# Side-chain changes in a nanobody against a DUF4286 protein

The site on this DUF4286 domain-containing protein from Bacteroidota posed a mixed chemical problem. Its helices set acidic side chains among nonpolar ones, beside strands bearing aromatic rings, so a binder had to cover greasy surface without leaving buried charges unpaired. All structures and binding effects described here were computed, not measured.

Target sequence: MYLQNVTFNIDTQAEVEFLSWMKTQHIPEIMATGLPTNFKILKLLTEVHNGGSTYSFQYAFETKQHYDIYEAIHFDGLIAKVDARYKGKYVFFASLLQEMDV

Starting nanobody (VHH) sequence: QWQLVESGGGLVQAGGSLRLSCTASGFTVSSYHMGWYRQTAGNEREWVAAILISGAISYADSVKGRFTISRDNAKNTVYLQMNSLKPEDTAVYYCAAKKKRELGRRITKLYWGQGTPVTVSS

Backbone model:
Amino acid sequence: MYLQNVTFNIDTQAEVEFLSWMKTQHIPEIMATGLPTNFKILKLLTEVHNGGSTYSFQYAFETKQHYDIYEAIHFDGLIAKVDARYKGKYVFFASLLQEMDV
Amino acid sequence: QWQLVESGGGLVQAGGSLRLSCTASGFTVSSYHMGWYRQTAGNEREWVAAILISGAISYADSVKGRFTISRDNAKNTVYLQMNSLKPEDTAVYYCAAKKKRELGRRITKLYWGQGTPVTVSS
């Protein structure tokens, strides 16, 4: 199983509205691509010095090919919608993780 | 100076077929994610089909089972075979190329051809 971790730091003044928009509009659009199978929203509690609030948005993919299609075809258009709404109010970083056997 | 040139568009009756071609110059199609998009007047471009660098293929739901994307590396060309055409397939069709994303950080620019118009009459 593969996990795309998208970390956002969002200005505190936009935080409540950003989370609402993510939950009601953006995440549903991401899931509607049919490529991620699940998501999680996590707040970073241990970092206090960056200004703003930090959140991890995690999207699960059953296969590497599903992720590769998502990243190549859909991800840029989806992240551009974040940029259109919150330009100058956020930064983000994305990484791909693989779940290892335990 | 590199470029994408689409061809093969035209007028066709519903139920008919067309084959679109997209020939690249200045770069190798197998080194890029290649795709087909379409646009009707007053609307944003809509993704239709893609063939990734890896060879993985994907289609929009509206065209699955009717359209086939393929790549001929010797001719540096990507094709879209469009069968069972419907009036709602009427659009300008664009070929696009996209570099592999560098690790994690920026929106990757799409590079576009000029478009080839397709009209499907009822």
């Amino acid at each position: 199983m593969y996990l795309q971790n998208v970390t956002f730091n969002i200005d505190t003044q936009a935080e409540v509205e950003f989370l609402s928009w993510m939950k009601t509009q953006h995440i549903p659009e991401i899931m509607a691509t049919g490529l991620p199978t699940n998501f999680k929203i996590l707040k970073l509690l241990t970092e206090v010095h960056n200004g703003g609030s930090t959140y991890s948005f995690q999207y699960a993919f059953e296969t590497k090919q599903h992720y590769d299609i998502y990243e190549a075809i859909h991800f840029d258009g989806l992240i551009a919608k974040v940029d259109a709404r919150y330009k100058g109010k956020y930064v983000f970083f994305a990484s791909l993780l693989q779940e290892m056997d335990v | 100076q590199w470029q994408l040139v689409e061809s093969g568009g035209g007028l066709v009756q519903a139920g008919g077929s067309l084959r679109l071609s997209c020939t690249a110059s200045g770069f190798t199609v197998s080194s890029y994610h290649m795709g087909w998009y379409r646009q009707t007047a007053g609307n944003e471009r809509e993704w239709v089909a893609a063939i990734l660098i890896s060879g993985a293929i994907s289609y929009a739901d509206s065209v699955k089972g009717r359209f086939t994307i393929s790549r001929d590396n010797a001719k540096n060309t990507v094709y879209l075979q469009m069968n069972s055409l419907k009036p709602e397939d009427t659009a300008v069709y664009y070929c696009a190329a996209k570099k592999k994303r560098e690790l994690g950080r920026r929106i990757t620019k799409l590079y576009w051809g000029q478009g080839t118009p397709v009209t499907v009459s009822s």

Numbering is sequential along each chain and follows no antibody scheme. Each variant was compared with its parent, the best design up to that point. Changed residues belong to the nanobody, and the residues they contacted belong to the target.

## 1. Positions 56, 57, 98 and 107

The first variant combined Ala56 to His, Ile57 to Trp, Lys98 to Ile and Ile107 to Tyr. In CDR2, Ala56 had rested on Gln65 and Ile57 had grazed Ile69. In CDR3, Lys98 had formed a salt bridge with Asp76 and a hydrogen bond to the Ala72 backbone, while Ile107 had covered Asp76, Ile79 and Ala80.

The combination was predicted to be severely damaging. No reliable pose emerged, and no single change could be blamed.

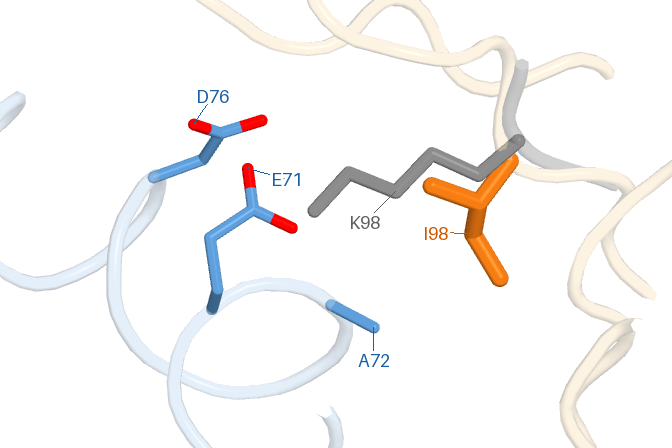
Lys98 to Ile is overlaid on the parent's pose, with the old side chain gray, the new one orange, and target Glu71, Ala72 and Asp76 blue. These views use one predicted model apiece and draw its polar contacts as dashes; the text counts only contacts that most of the models share.

## 2. Position 101

Arg101 to Trp replaced a CDR3 residue that had lain against Glu71 and Phe75 and formed salt bridges with Glu71 and Asp76. The calculation strongly disfavored it. The nanobody could not be placed with confidence, probably because a neutral ring cannot balance those carboxylates.

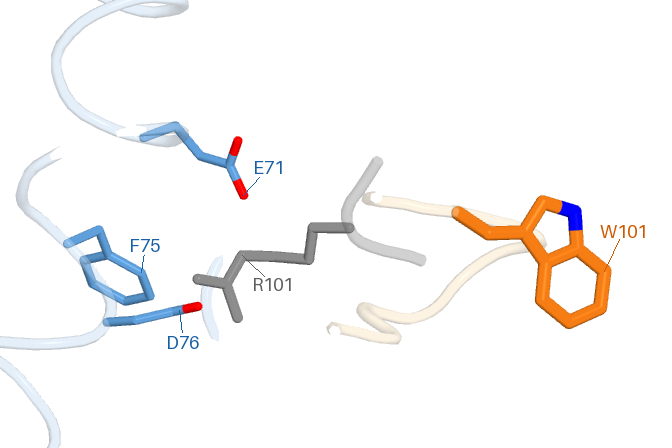
Arg101 to Trp is overlaid on the parent's pose near target Glu71, Phe75 and Asp76.

## 3. Position 58

Ser58 to Asn altered a CDR2 contact with Ile69 and was predicted to be damaging. The pose became uncertain; the larger polar amide may have fitted poorly against a hydrocarbon side chain.

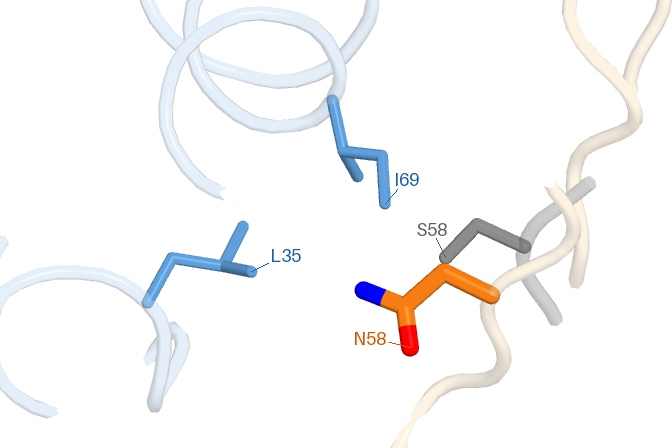
Ser58 to Asn is shown with target Leu35 and Ile69.

## 4. Position 105

Arg105 to Asn removed a CDR3 charge that had only brushed Phe92. This variant was favored by the calculation and became the parent. Asn105 made only glancing contact with Phe92 and Phe93, which did not explain the gain.

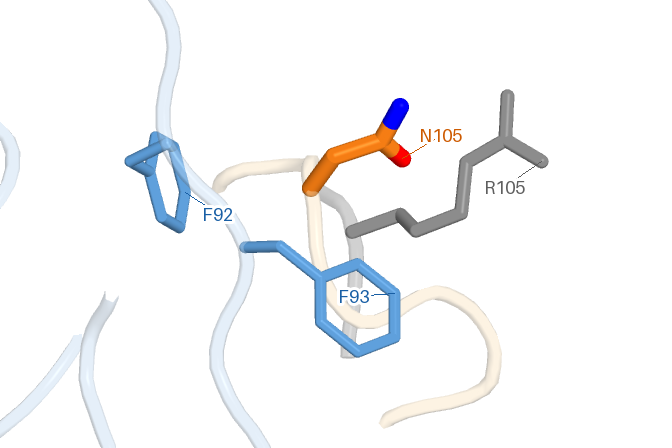
Arg105 to Asn appears beside target Phe92 and Phe93.

## 5. Positions 98 and 107

Lys98 to Val was paired with Ile107 to Lys. Lys98 had engaged Ala72 and Asp76, and Ile107 had lain across Asp76, Ile79 and Ala80. The pair was predicted to be highly damaging, and no dependable complex resulted. Either losing a salt bridge or putting charge on a largely nonpolar patch could have been responsible.

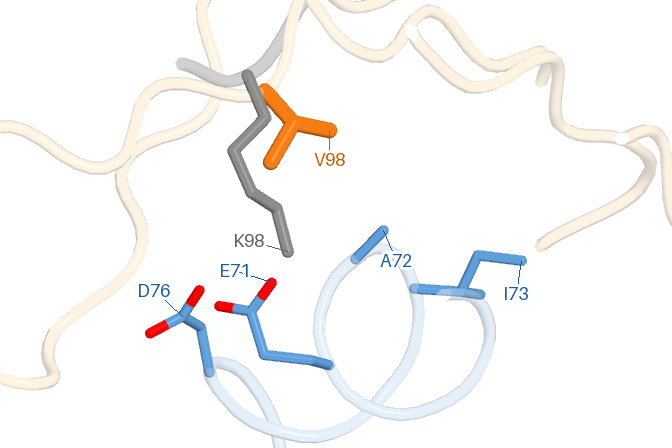
Lys98 to Val is overlaid on the parent's pose near target Glu71, Ala72, Ile73 and Asp76.

## 6. Positions 33, 58, 104 and 105

This variant carried His33 to Val in CDR1, Ser58 to Val, Gly104 to Trp and Asn105 to Met. His33 had contacted Ala72, Ser58 had met Ile69, Gly104 had shared a backbone hydrogen bond with Ala94, and Asn105 had skimmed Phe92 and Phe93.

The calculation disfavored the set. Both valines kept the old contacts, Trp104 retained the hydrogen bond while packing against Glu71, Phe93 and Ala94, and Met105 lay on Phe93. However, nanobody Leu52 lost target Ala72, and nanobody Ala56 lost target Gln65. Added bulk may have shifted CDR2 away from the helix.

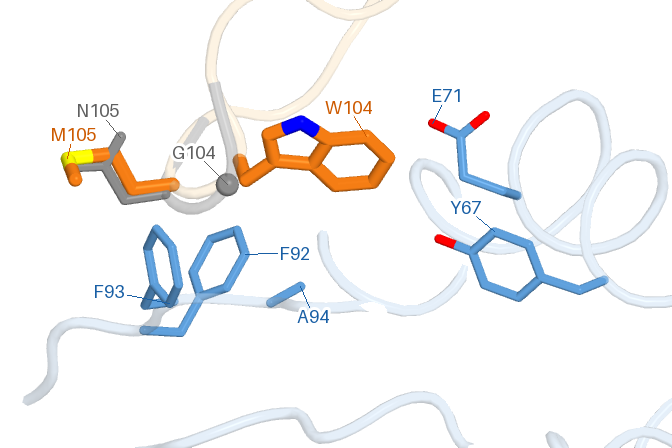
Gly104 to Trp and Asn105 to Met are shown with target Tyr67, Glu71, Phe92, Phe93 and Ala94.

## 7. Position 104

Gly104 to Ala added a methyl group at the backbone link to Ala94. It was predicted to be tolerated, with no clear difference, and was not carried forward. Ala104 kept the hydrogen bond and reached Phe93, a gain perhaps offset by nanobody Ala56 leaving target Gln65.

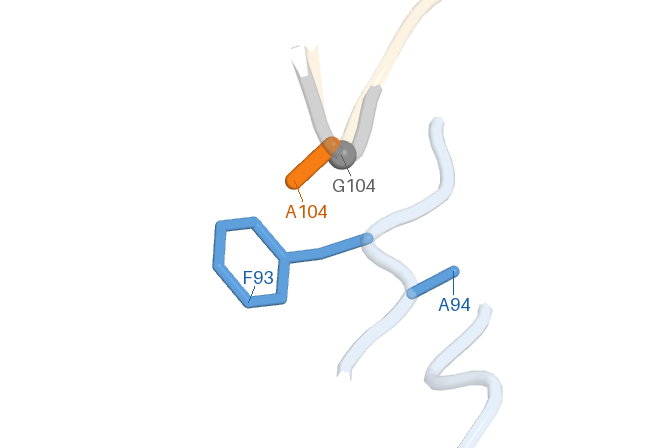
Gly104 to Ala appears beside target Phe93 and Ala94.

## 8. Positions 56 and 106

Ala56 to Ile accompanied Arg106 to Thr. Ala56 had touched Gln65, while Arg106 had only grazed Asp76 and Phe92. Predicted to be advantageous, both changes entered the parent.

Ile56 spanned Gln65 and Ile69, and Thr106 remained peripheral. Elsewhere, nanobody Ile107 gained target Asp83 and Phe92, while nanobody Leu52 lost target Ile69. Broader nonpolar packing plausibly helped, although the two changes were not tested separately.

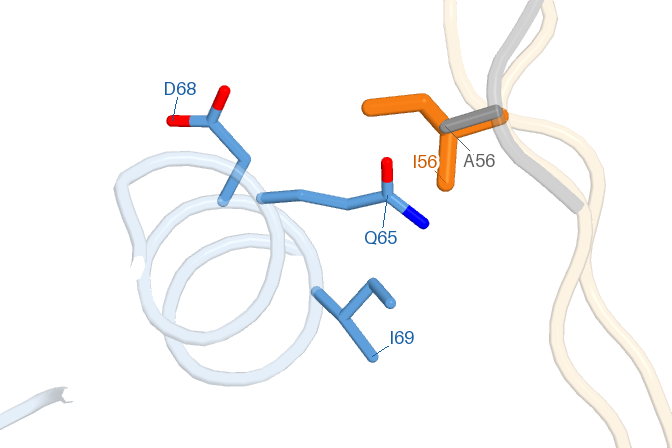
Ala56 to Ile is shown with target Gln65, Asp68 and Ile69.

## 9. Positions 101, 104, 105 and 107

CDR3 received Arg101 to Gly, Gly104 to Lys, Asn105 to Gly and Ile107 to Leu. Arg101 had paired with Glu71 and Asp76, Gly104 had bonded to Ala94, and Asn105 had brushed Phe92 and Phe93. Ile107 had nestled among Asp76, Ile79, Ala80, Asp83 and Phe92.

The variant was heavily disfavored by the calculation and lacked a trustworthy pose. Loss of the arginine's salt bridges was a likely contributor.

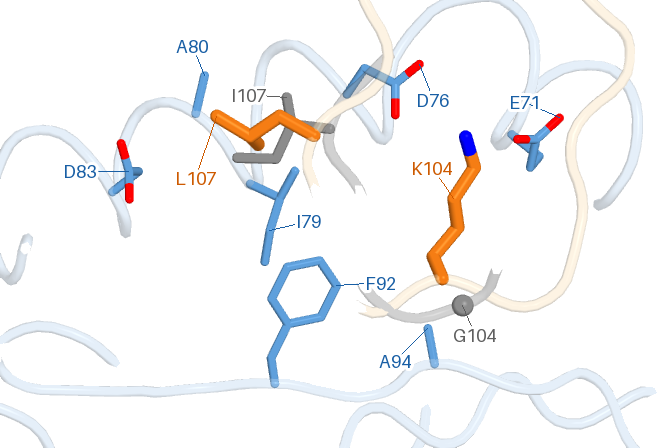
Ile107 to Leu and Gly104 to Lys appear with target Glu71, Asp76, Ile79, Ala80, Asp83, Phe92 and Ala94.

## 10. Positions 58, 104, 106 and 108

The changes were Ser58 to Ala, Gly104 to Pro, Thr106 to Val and Thr108 to Gln. Ser58 had met Ile69, and Thr106 had skimmed Asp76 and Phe92. The backbones of Gly104 and Thr108 had hydrogen-bonded to Ala94 and Asp76, respectively.

The calculation favored this variant, which became the parent. Those contacts all persisted, while Pro104 added packing against Phe93 and Gln108 against Asp76. Proline may also have stiffened the loop, but the benefit could not be assigned to one change.

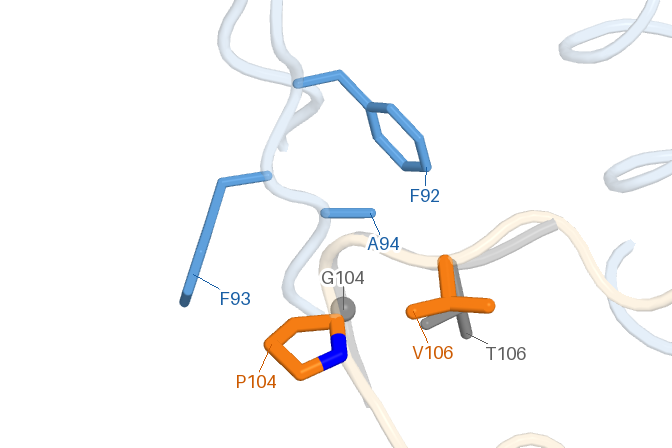
Gly104 to Pro and Thr106 to Val are shown with target Phe92, Phe93 and Ala94.

## 11. Position 101

Arg101 to Tyr replaced a side chain that had rested on Glu71 and Phe75 and paired with Asp76. The change was predicted to be very damaging. Tyr101 kept only the Glu71 contact, suggesting, as with tryptophan, that an aromatic ring could not replace arginine's flexible reach and charge.

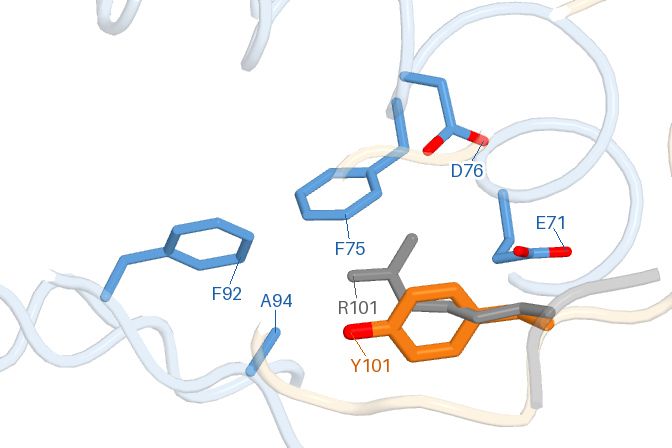
Arg101 to Tyr appears with target Glu71, Phe75, Asp76, Phe92 and Ala94.

## 12. Position 98

Lys98 to Asp reversed the charge of a residue that had formed a salt bridge with Asp76 and hydrogen bonds to the Glu71 and Ala72 backbone. It was strongly disfavored by the calculation. Asp98 sat close to target Asp76, so repulsion had probably replaced attraction. Nanobody Ile107 also lost contact with Asp76, although nanobody Leu52 regained target Ile69.

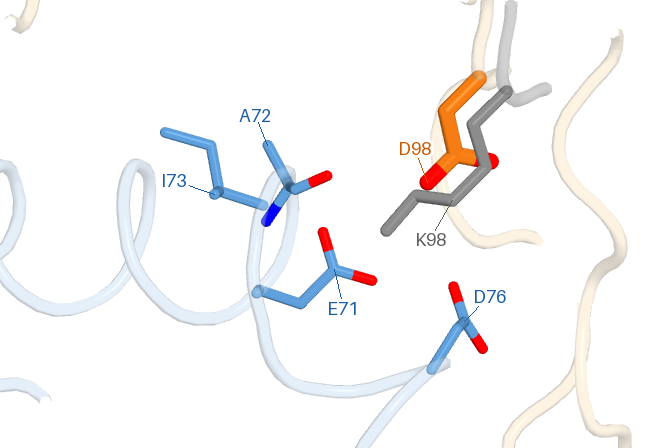
Lys98 to Asp is shown with target Glu71, Ala72, Ile73 and Asp76.

## 13. Positions 56, 98, 105 and 107

Ile56 to Gln, Lys98 to Ile, Asn105 to Ile and Ile107 to Ser were made together. Ile56 had covered Gln65 and Ile69, Lys98 had engaged Glu71, Ala72 and Asp76, Asn105 had grazed Phe92, and Ile107 had occupied the patch around Ile79.

The set was predicted to be severely damaging. Its placement was unresolved, plausibly because a charge pair and nonpolar packing were removed at once.

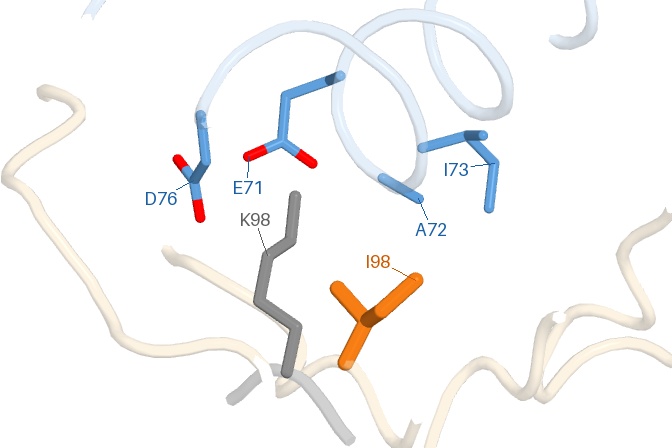
Lys98 to Ile appears beside target Glu71, Ala72, Ile73 and Asp76.

## 14. Positions 52 and 106

Leu52 to Tyr was combined with Val106 to Ile. Leu52, in CDR2, had pressed against Asp68 and Ala72, whereas Val106 had scarcely reached Asp76 and Phe92. The calculation heavily disfavored the pair and gave no convincing pose. Tyrosine may have crowded the helix, though its effect was not isolated.

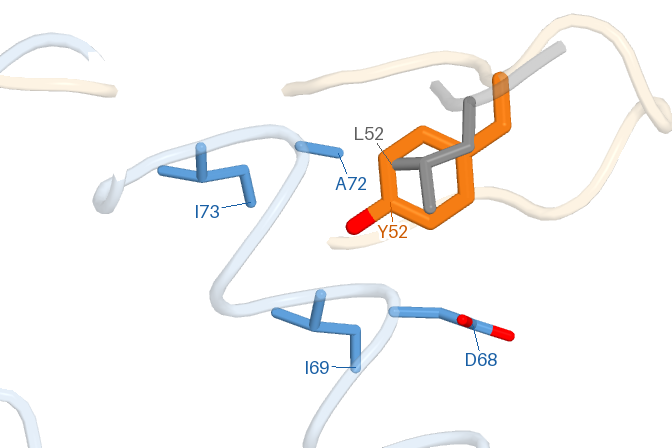
Leu52 to Tyr is shown with target Asp68, Ile69, Ala72 and Ile73.

## 15. Position 107

Ile107 to His altered the residue lying among Asp76, Ile79, Ala80, Asp83 and Phe92. This was predicted to be damaging. His107 retained only Ile79 and Ala80, so a flat, polar ring apparently filled the space less well than a branched hydrocarbon.

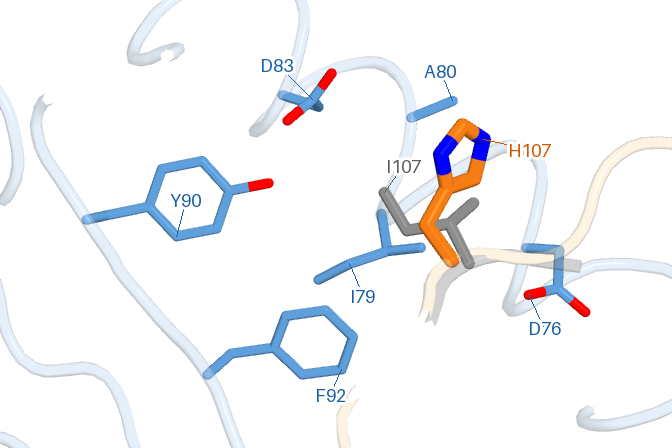
Ile107 to His appears with target Asp76, Ile79, Ala80, Asp83, Tyr90 and Phe92.

## 16. Positions 33, 101, 105 and 107

This variant joined His33 to Lys, Arg101 to Lys, Asn105 to Val and Ile107 to Tyr. His33 had touched Ala72, Arg101 had engaged Glu71, Phe75 and Asp76, Asn105 had brushed Phe92, and Ile107 had covered the Ile79 patch.

The combination was strongly disfavored by the calculation, and the binding geometry was uncertain. Keeping a positive charge at position 101 did not suffice here, though any of the changes could have contributed.

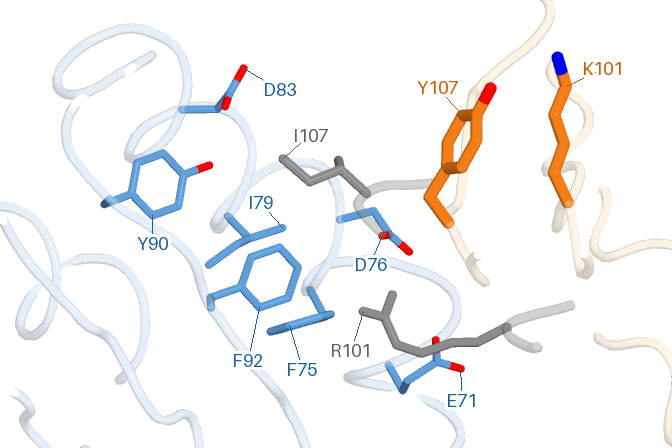
Ile107 to Tyr and Arg101 to Lys are overlaid on the parent's pose near target Glu71, Phe75, Asp76, Ile79, Asp83, Tyr90 and Phe92.

## The resulting design and the target's preferences

Variant 10 was the best design overall, with a confidently modelled interface, and the calculation strongly favored it over the start. It differed from the starting nanobody in carrying Ile56, Ala58, Pro104, Asn105, Val106 and Gln108.

Final sequence: QWQLVESGGGLVQAGGSLRLSCTASGFTVSSYHMGWYRQTAGNEREWVAAILISGIIAYADSVKGRFTISRDNAKNTVYLQMNSLKPEDTAVYYCAAKKKRELPNVIQKLYWGQGTPVTVSS

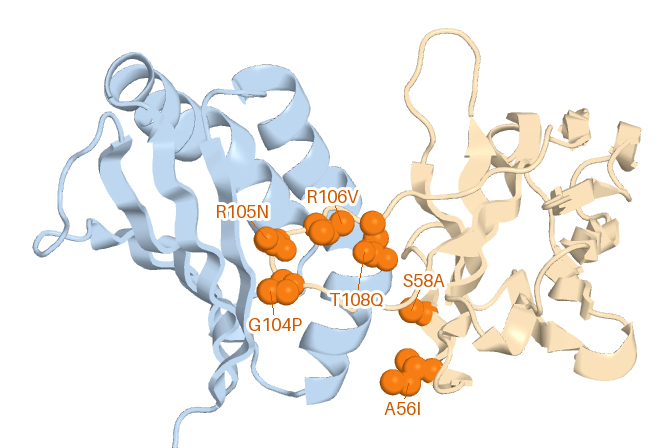
The whole final complex shows the target in pale blue and the nanobody in pale orange, with side chains that differ from the start as orange spheres.

The predictions favored a nanobody that met target Asp76 with the positive charges of Lys98 and Arg101 and a backbone hydrogen bond from Gln108. Beside these, they favored aliphatic Ile107 on the target patch around Ile79 and Phe92, and a compact residue at position 104 that kept its backbone bond to target Ala94.

Nanobody His33, Trp47, Ala50, Leu52, Ile56 and Ala58 supplied mostly nonpolar packing along the target helix from Gln65 to Ile73, and framework Glu44 paired with target Lys81. Nanobody positions 105 and 106 made little contact and accepted neutral residues.

The predictions argued against an acid at nanobody position 98, aromatic rings at 101, histidine at 107 and asparagine at 58. Less certainly, because these came with other changes, they also disfavored nonpolar residues at 98 and bulky ones at 52 or 104.